A nanobody against a bacterial lactoylglutathione lyase family enzyme

The surface we are covering is a patch of strands and loops with a short helix at one edge, mixing charged side chains, hydrophobic ones and exposed backbone. It belongs to a bacterial catechol 2,3-dioxygenase-like enzyme of the lactoylglutathione lyase family, and our binder is a nanobody. Every structure and binding outcome here comes from computation, not experiment.

Here is the target: MSQSLFLVTLLVDDYDRAKAFYCGALGFDCLQDEVQPEGKRWVVVKPKGGDGAAFLLAKAVNETQKAAIGNQTGGRVGFFLKTDDFARDHAAMLARGVRFLEQPRHEVYGTVAVFSDPYGNTFDLIRHAAPTAS

Here is the starting nanobody: QVQLQESGGGLVQPGGSLRLSCAASGSSFSNYRLGWYRQDPGKGRELVALISPYGFANYAGSVKGRFTISRDNAKNTVYLEMSSLKPEDTAVYYCNAILHRSFRDPLEFWGQGTQVTVSS

Co-folded model of the target and the binder:
């Protein structure tokens, strides 16, 4: 039996503004960007090199969704982006203008720093501590 | 530790304007999500406006087009420009600041509130 989460919805105000951040500043791949009826688009962006979930960038269309832009988790860090080299990726993201909300922390479980997208959605950039027992 | 101080509330006629300010002390708000909430007696606080660290603004439907949130990180201050005020905007307005944290509840701070009354 095999299951995985393959898409996570991210509410945005504009597809192209969101793509500029996720593909430009974060370096994600834009896997799909397909026109749909009524000005909608199917836009999928994914971190490079992994087999985890991608984001579906979904344009907010009603007042409930618009109020939820940048606020999908009520103030908790909503997403966790694993890296195999924290220093490399942290420096590259800083150089591309990503706003980190703290200096990197070195915890027992790994190296971590919280960053934000333009909407206020928050992420851990995290490299898990090595080694594992196996 | 962050302390928030609201100002700018008062009595205004329908159709009037007010500017609320909220100044922070204790540390910089540059990385916080800032917001304004309001509260009617006997009810919970409702969201009015939010602004991200990047400056992206988000509004409740009832105030969109009439209110504008902005932030001045150099002055450690968040503003709410209110125009075309209606009697239903009467409430205590609270400033809010929130910092998201890994694997923990966010750090969250509230001001004491400032009264806005809209009546003829």
């Amino acid at each position: 039996m095999s299951q995985s989460l393959f898409l996570v919805t991210l509410l945005v105000d504009d597809y192209d503004r969101a793509k500029a951040f996720y593909c430009g500043a974060l370096g994600f791949d834009c896997l799909q960007d397909e026109v749909q009826p009524e000005g909608k688009r199917w836009v999928v962006v994914k971190p490079k090199g992994g087999d985890g979930a991608a984001f579906l960038l979904a344009k907010a269309v009603n007042e409930t969704q618009k109020a939820a832009i940048g606020n999908q988790t009520g103030g908790r860090v909503g997403f966790f982006l694993k890296t195999d080299d924290f220093a490399r990726d942290h420096a590259a993201m800083l150089a591309r203008g990503v706003r980190f909300l703290e200096q990197p922390r070195h915890e027992v479980y790994g190296t971590v720093a919280v960053f934000s997208d333009p909407y206020g959605n928050t992420f851990d950039l995290i490299r898990h501590a090595a080694p594992t027992a196996s | 530790q962050v302390q928030l101080q609201e100002s700018g509330g008062g009595l205004v006629q329908p159709g009037g304007s007010l500017r609320l300010s909220c100044a922070a002390s204790g540390s910089s708000f540059s990385n916080y999500r800032l917001g304004w909430y309001r509260q009617d007696p006997g009810k919970g606080r409702e969201l009015v406006a939010l602004i991200s660290p990047y400056g992206f603004a988000n509004y409740a439907g009832s105030v969109k087009g009439r209110f504008t949130i902005s932030r001045d990180n150099a002055k450690n201050t968040v503003y709410l420009e209110m125009s075309s005020l209606k009697p239903e905007d009467t409430a205590v307005y609270y400033c809010n600041a929130i910092l998201h944290r890994s694997f923990r509840d966010p750090l969250e701070f509230w001001g004491q509130g400032t009264q806005v009354t809209v009546s003829s």

Numbering runs sequentially along each chain, without an antibody scheme. At the outset, CDR1 meets target R99, L101 and N71. CDR2 stretches from the target's S116 to Y119 segment toward its helix, and CDR3 reaches target G75, R76, F80 and Y109. Every swap is on the binder and is made on the best design so far.

We begin with Y32Q in CDR1, and here's the deal: it is predicted to bind better. The tyrosine has no steady contact, whereas glutamine rests against target L101 and hydrogen-bonds to its backbone. A flexible amide plausibly suits this exposed backbone better than a stiff ring. We keep Q32.

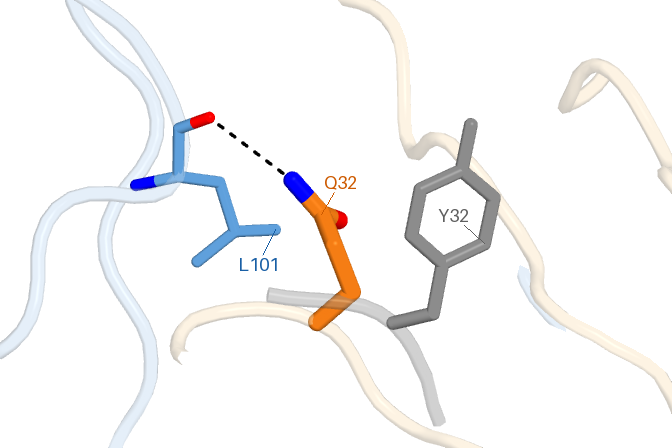
Y32Q beside target L101, with the old side chain in gray, the new one in orange and target residues in blue. These views use one predicted model apiece and draw its polar contacts as dashes; some don't hold up in repeat predictions, and the text doesn't count them.

Next come Q32V, P53Y, R101W and R104W, and predicted binding is far down. The model finds no reliable placement for this binder. Valine removes the amide that meets target L101, tyrosine replaces a compact proline against target S116, and tryptophans replace CDR3 arginines near target V77 and R76. Added bulk may be the trouble, but we cannot single out a swap.

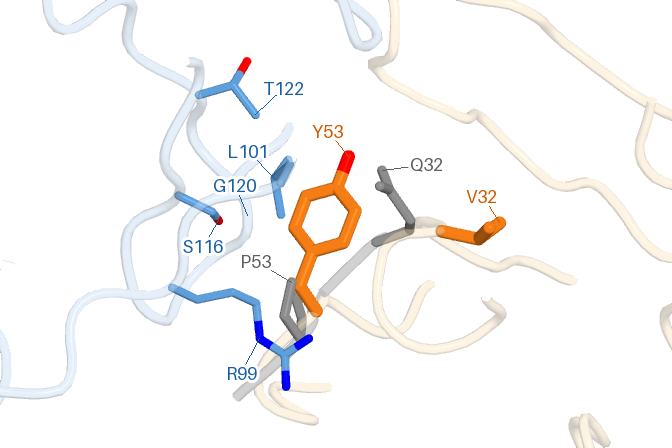
P53Y and Q32V with target R99, L101, S116, G120 and T122.

The variant with P53V, Y54D, N58R and I98L is expected to associate more readily than the best design so far. In CDR2, V53 moves its contact from target S116 to R99 and L101. D54 gives up the tyrosine's broad packing and backbone hydrogen bonds for a salt bridge with target R99. R58 lies along target I69 and G70, bonding to the backbone of I69 and Y119, while L98 in CDR3 settles against target G75. Binder Q32 loses its contacts. The charge pairing is an attractive explanation, though it is not isolated. All four swaps go forward.

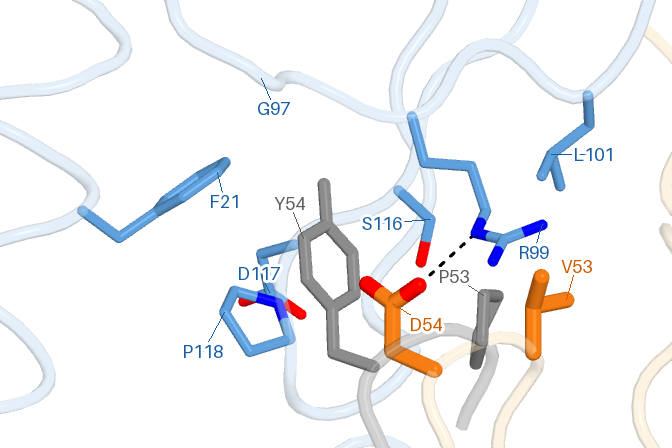
Y54D and P53V with target R99, L101 and S116 through P118.

Taken together, V53Y and D54V appear to disfavor predicted binding strongly. Y53 lies against target L101 and S116, and V54 against P118, but the salt bridge to target R99 is gone. I infer that greasy contact is a poor substitute for that charge pair, although the larger ring at 53 may also cost something.

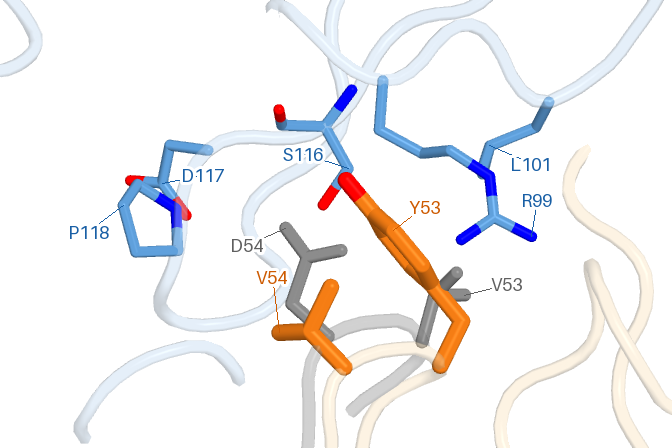
V53Y and D54V with target R99, L101, S116 and P118.

With S52V, H100N, R104E and P106W, the story is much weaker predicted binding, and no trustworthy complex. Binder S52 had hydrogen-bonded to the backbone of target P118, H100 had rested on target G75 and T122, and P106 on G75; R104 only grazed target R76. Tryptophan could crowd the glycine, but that is one suspect among several.

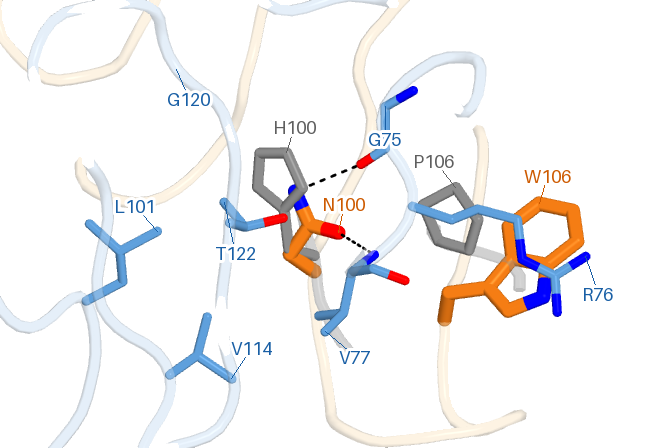
H100N and P106W with target G75, R76, V77 and T122.

Now R33K and R101I: computed binding falls steeply. Binder position 101 only brushes target V77 with either side chain. At 33 in CDR1, arginine's hydrogen bond to target N71 gives way to a lysine bond with the backbone of G70. Keeping the positive charge may not be enough, though the isoleucine could also contribute.

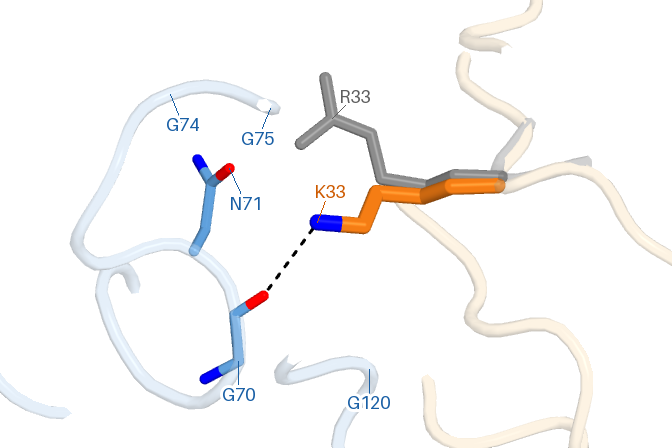
R33K with target G70, N71, G74 and G75.

A binder carrying S52G, L98F, F103I and R104P is expected to associate far less readily, and the model cannot place it with confidence. The swaps remove the serine hydroxyl near target P118, enlarge the residue against target G75, and take away the ring lying on target F80, Y109 and I126. Proline also constrains the CDR3 backbone. Any of these could matter.

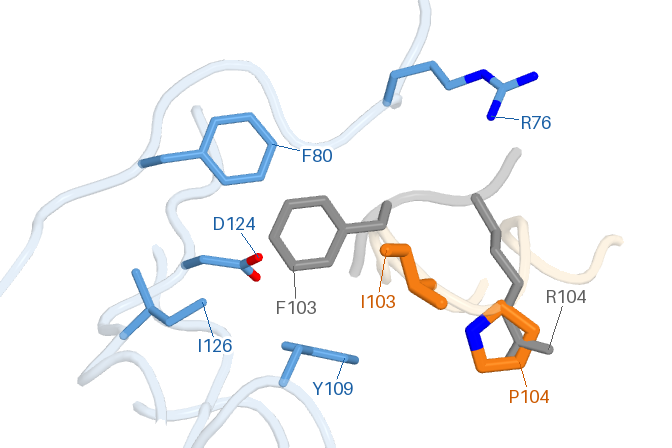
F103I and R104P with target R76, F80, Y109 and I126.

As a pair, S28G in CDR1 and L99K in CDR3 appear to favor binding in the model. Neither position holds a steady contact before or after, so the contacts do not explain the gain. Loop shape might be involved. Both swaps join the best design so far.

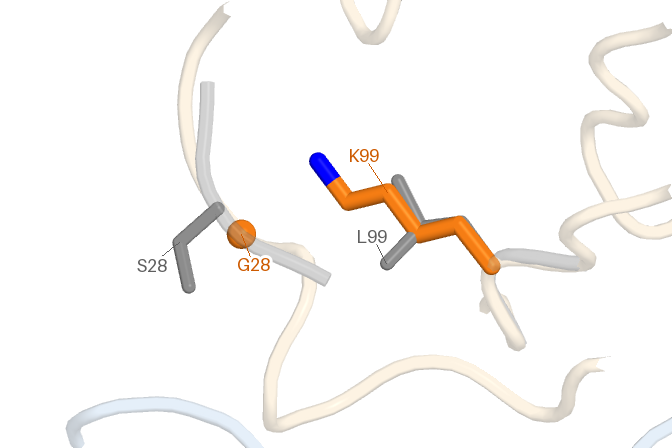
S28G and L99K, with no target residue near enough to draw.

What about Y59T with F103Y? This variant is predicted to bind about the same. Binder position 59 stays at the fringe of target A67. Y103 keeps the phenylalanine's packing on target F80, Y109 and I126, and its backbone bond to R76. That patch seems to accept either ring, and we stay with the design we have.

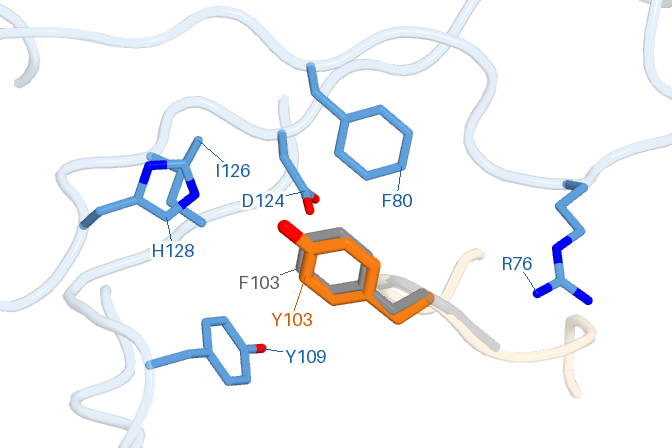
F103Y with target R76, F80, Y109 and I126.

R33L on the binder sends predicted binding sharply down. Leucine cannot make arginine's hydrogen bond to target N71 and merely skims G75, and binder L98 loses its packing on that glycine. This swap stands alone, so the arginine matters. Alongside the lysine variant, it suggests a need for arginine's reach and spread of hydrogen-bond donors.

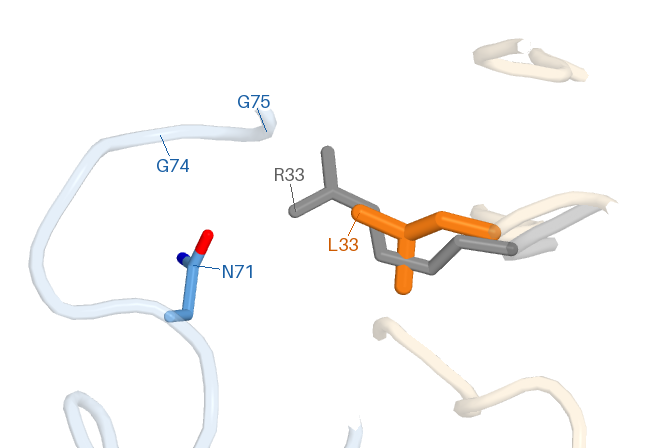
R33L with target N71, G74 and G75.

The P106D variant is modelled as associating much less readily. Proline sits on target G75; aspartate instead lies against target R76 and bonds to its backbone, without forming a salt bridge. Meanwhile, backbone bonds from binder F103 to target R76 and binder S30 to target R99 disappear. Proline's rigid ring probably holds CDR3 in a useful shape.

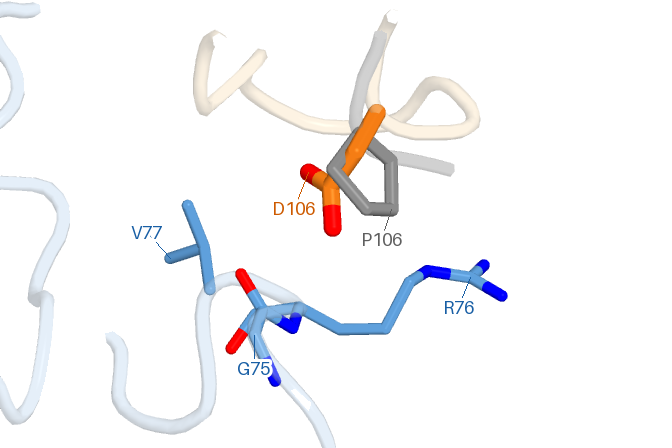
P106D with target G75, R76 and V77.

Together, S52D and Y59F look neutral for predicted binding. D52 exchanges the serine's hydrogen bond to the backbone of target P118 for packing on G120, while F59 remains marginal at target A67. The serine's bond therefore seems replaceable, at least here. Neither swap is kept.

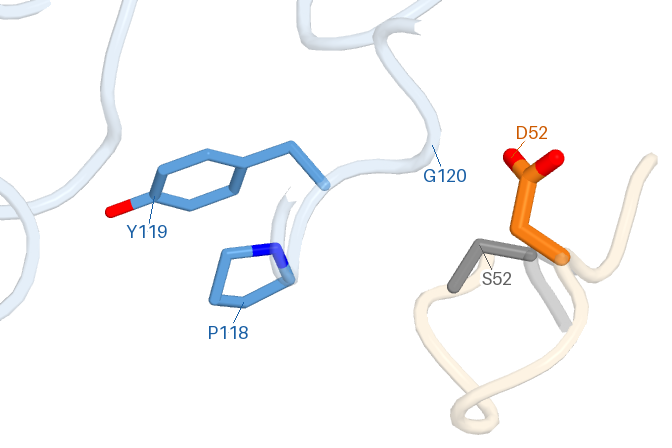
S52D with target P118, Y119 and G120.

Here's how F56L, R58K, R104D and P106S fare: predicted binding is far worse. Binder F56 spans target D13, I69 and Y119, but leucine reaches only Y119. K58 bonds to the backbone of target K66 and I69, losing the link to Y119. D104 remains peripheral to target R76, and S106 loses the snug fit on G75. Given P106D, losing proline is a reasonable suspect, as is losing the aromatic ring.

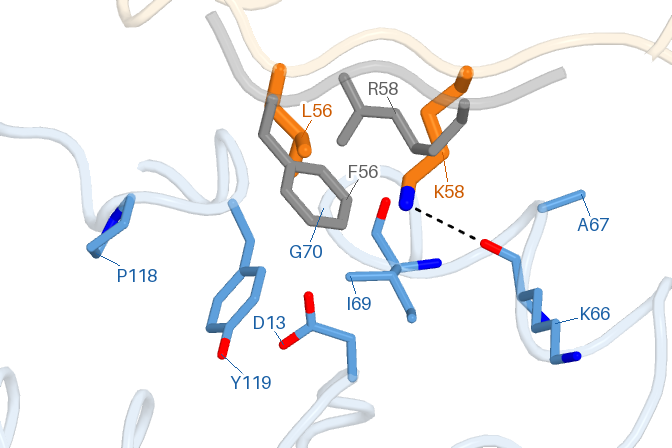
R58K and F56L with target D13, K66, I69 and Y119.

For S52T with D105G, computed binding is well below the best design so far. T52 leaves the target P118 hydrogen bond and touches G120, much as the tolerated aspartate did. G105 abandons the salt bridge to target R76 and may loosen CDR3. That makes D105G the likelier cause, though threonine's branching could also hurt.

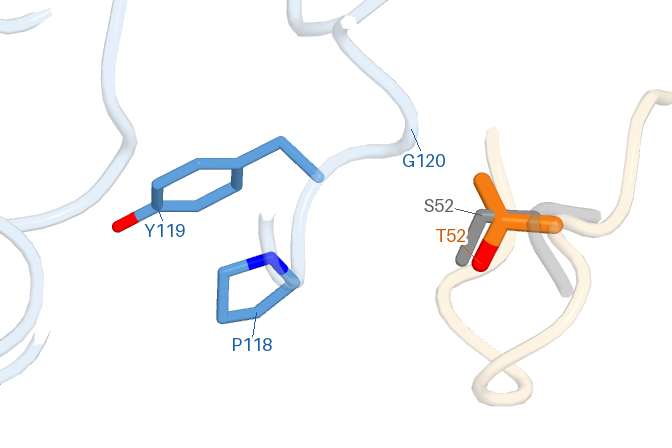
S52T with target P118, Y119 and G120.

The R58N variant, restoring the starting residue, is expected to associate about as readily. Asparagine keeps contact with target A67 and the bond to the I69 backbone, but drops the packing on I69 and G70 and the bond to Y119. Arginine's extra contacts apparently add little, hinting that its companion swaps supplied the earlier gain. R58 stays.

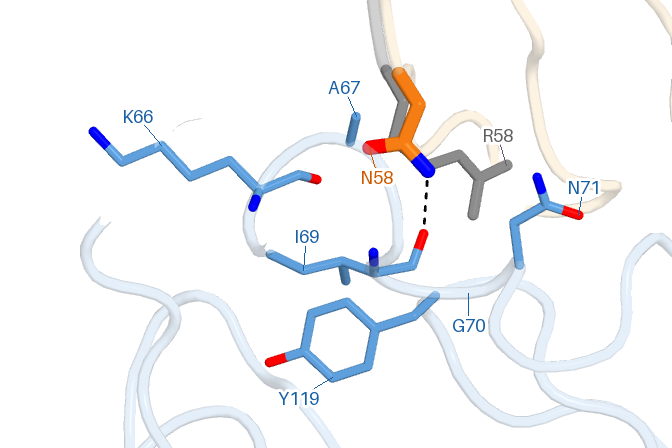
R58N with target A67, I69, G70 and Y119.

Taken as a group, D54K, F56G, R58M and D105Q strongly disfavor predicted binding, leaving no dependable model of the complex. Lysine puts a positive charge where aspartate paired with target R99, and glutamine neutralizes the partner of target R76. Glycine deletes the ring against target I69 and Y119, and methionine cannot donate side-chain hydrogen bonds to their backbone. We cannot divide the loss among them.

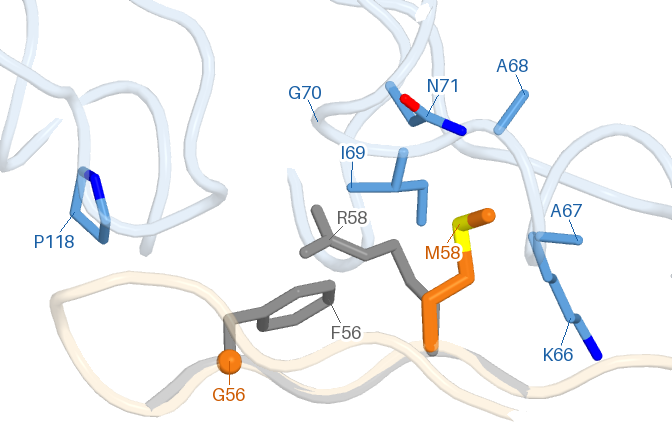
R58M and F56G, laid onto the earlier design's pose, with target K66, A67, I69 and G70.

The best design overall is thus the one reached with S28G and L99K, which also carries Y32Q, P53V, Y54D, N58R and I98L. It is predicted to bind far better than the start, with a confidently modelled interface.

Here is its sequence: QVQLQESGGGLVQPGGSLRLSCAASGSGFSNQRLGWYRQDPGKGRELVALISVDGFARYAGSVKGRFTISRDNAKNTVYLEMSSLKPEDTAVYYCNALKHRSFRDPLEFWGQGTQVTVSS

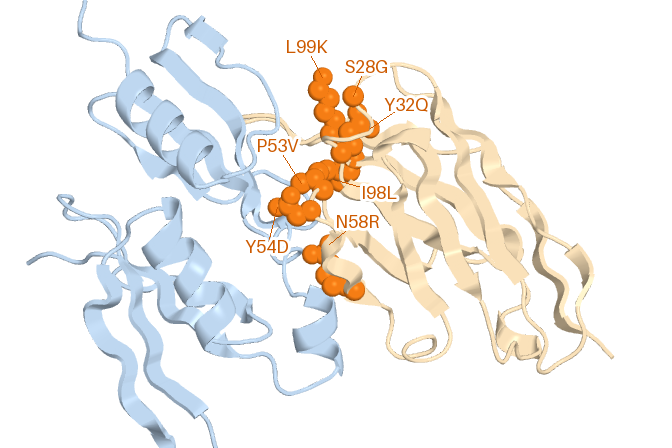
The whole final complex, with the target in pale blue, the binder in pale orange and side chains that differ from the start as orange spheres.

So what does this target want? The clearest predictions, from single swaps, favor binder R33 bonding to target N71 and binder P106 resting on target G75. They also favor glutamine over tyrosine at binder 32, although its direct contacts do not last.

With less certainty, because the swaps came in groups, the predictions favor aspartates at binder 54 and 105, facing target R99 and R76. They favor phenylalanine at 56 against target I69 and Y119, and phenylalanine or tyrosine at 103 against target F80, Y109 and I126. Modest aliphatic side chains suit binder 53 and 98. Binder 58 accepts arginine or asparagine, both able to bond to the target's backbone, and binder 52 and 59 show some freedom.

The predictions argue against replacing binder R33 or P106, removing the acidic partners of the target's arginines, or making several bulky swaps in the loops at once. A new contact alone is no promise of better predicted binding.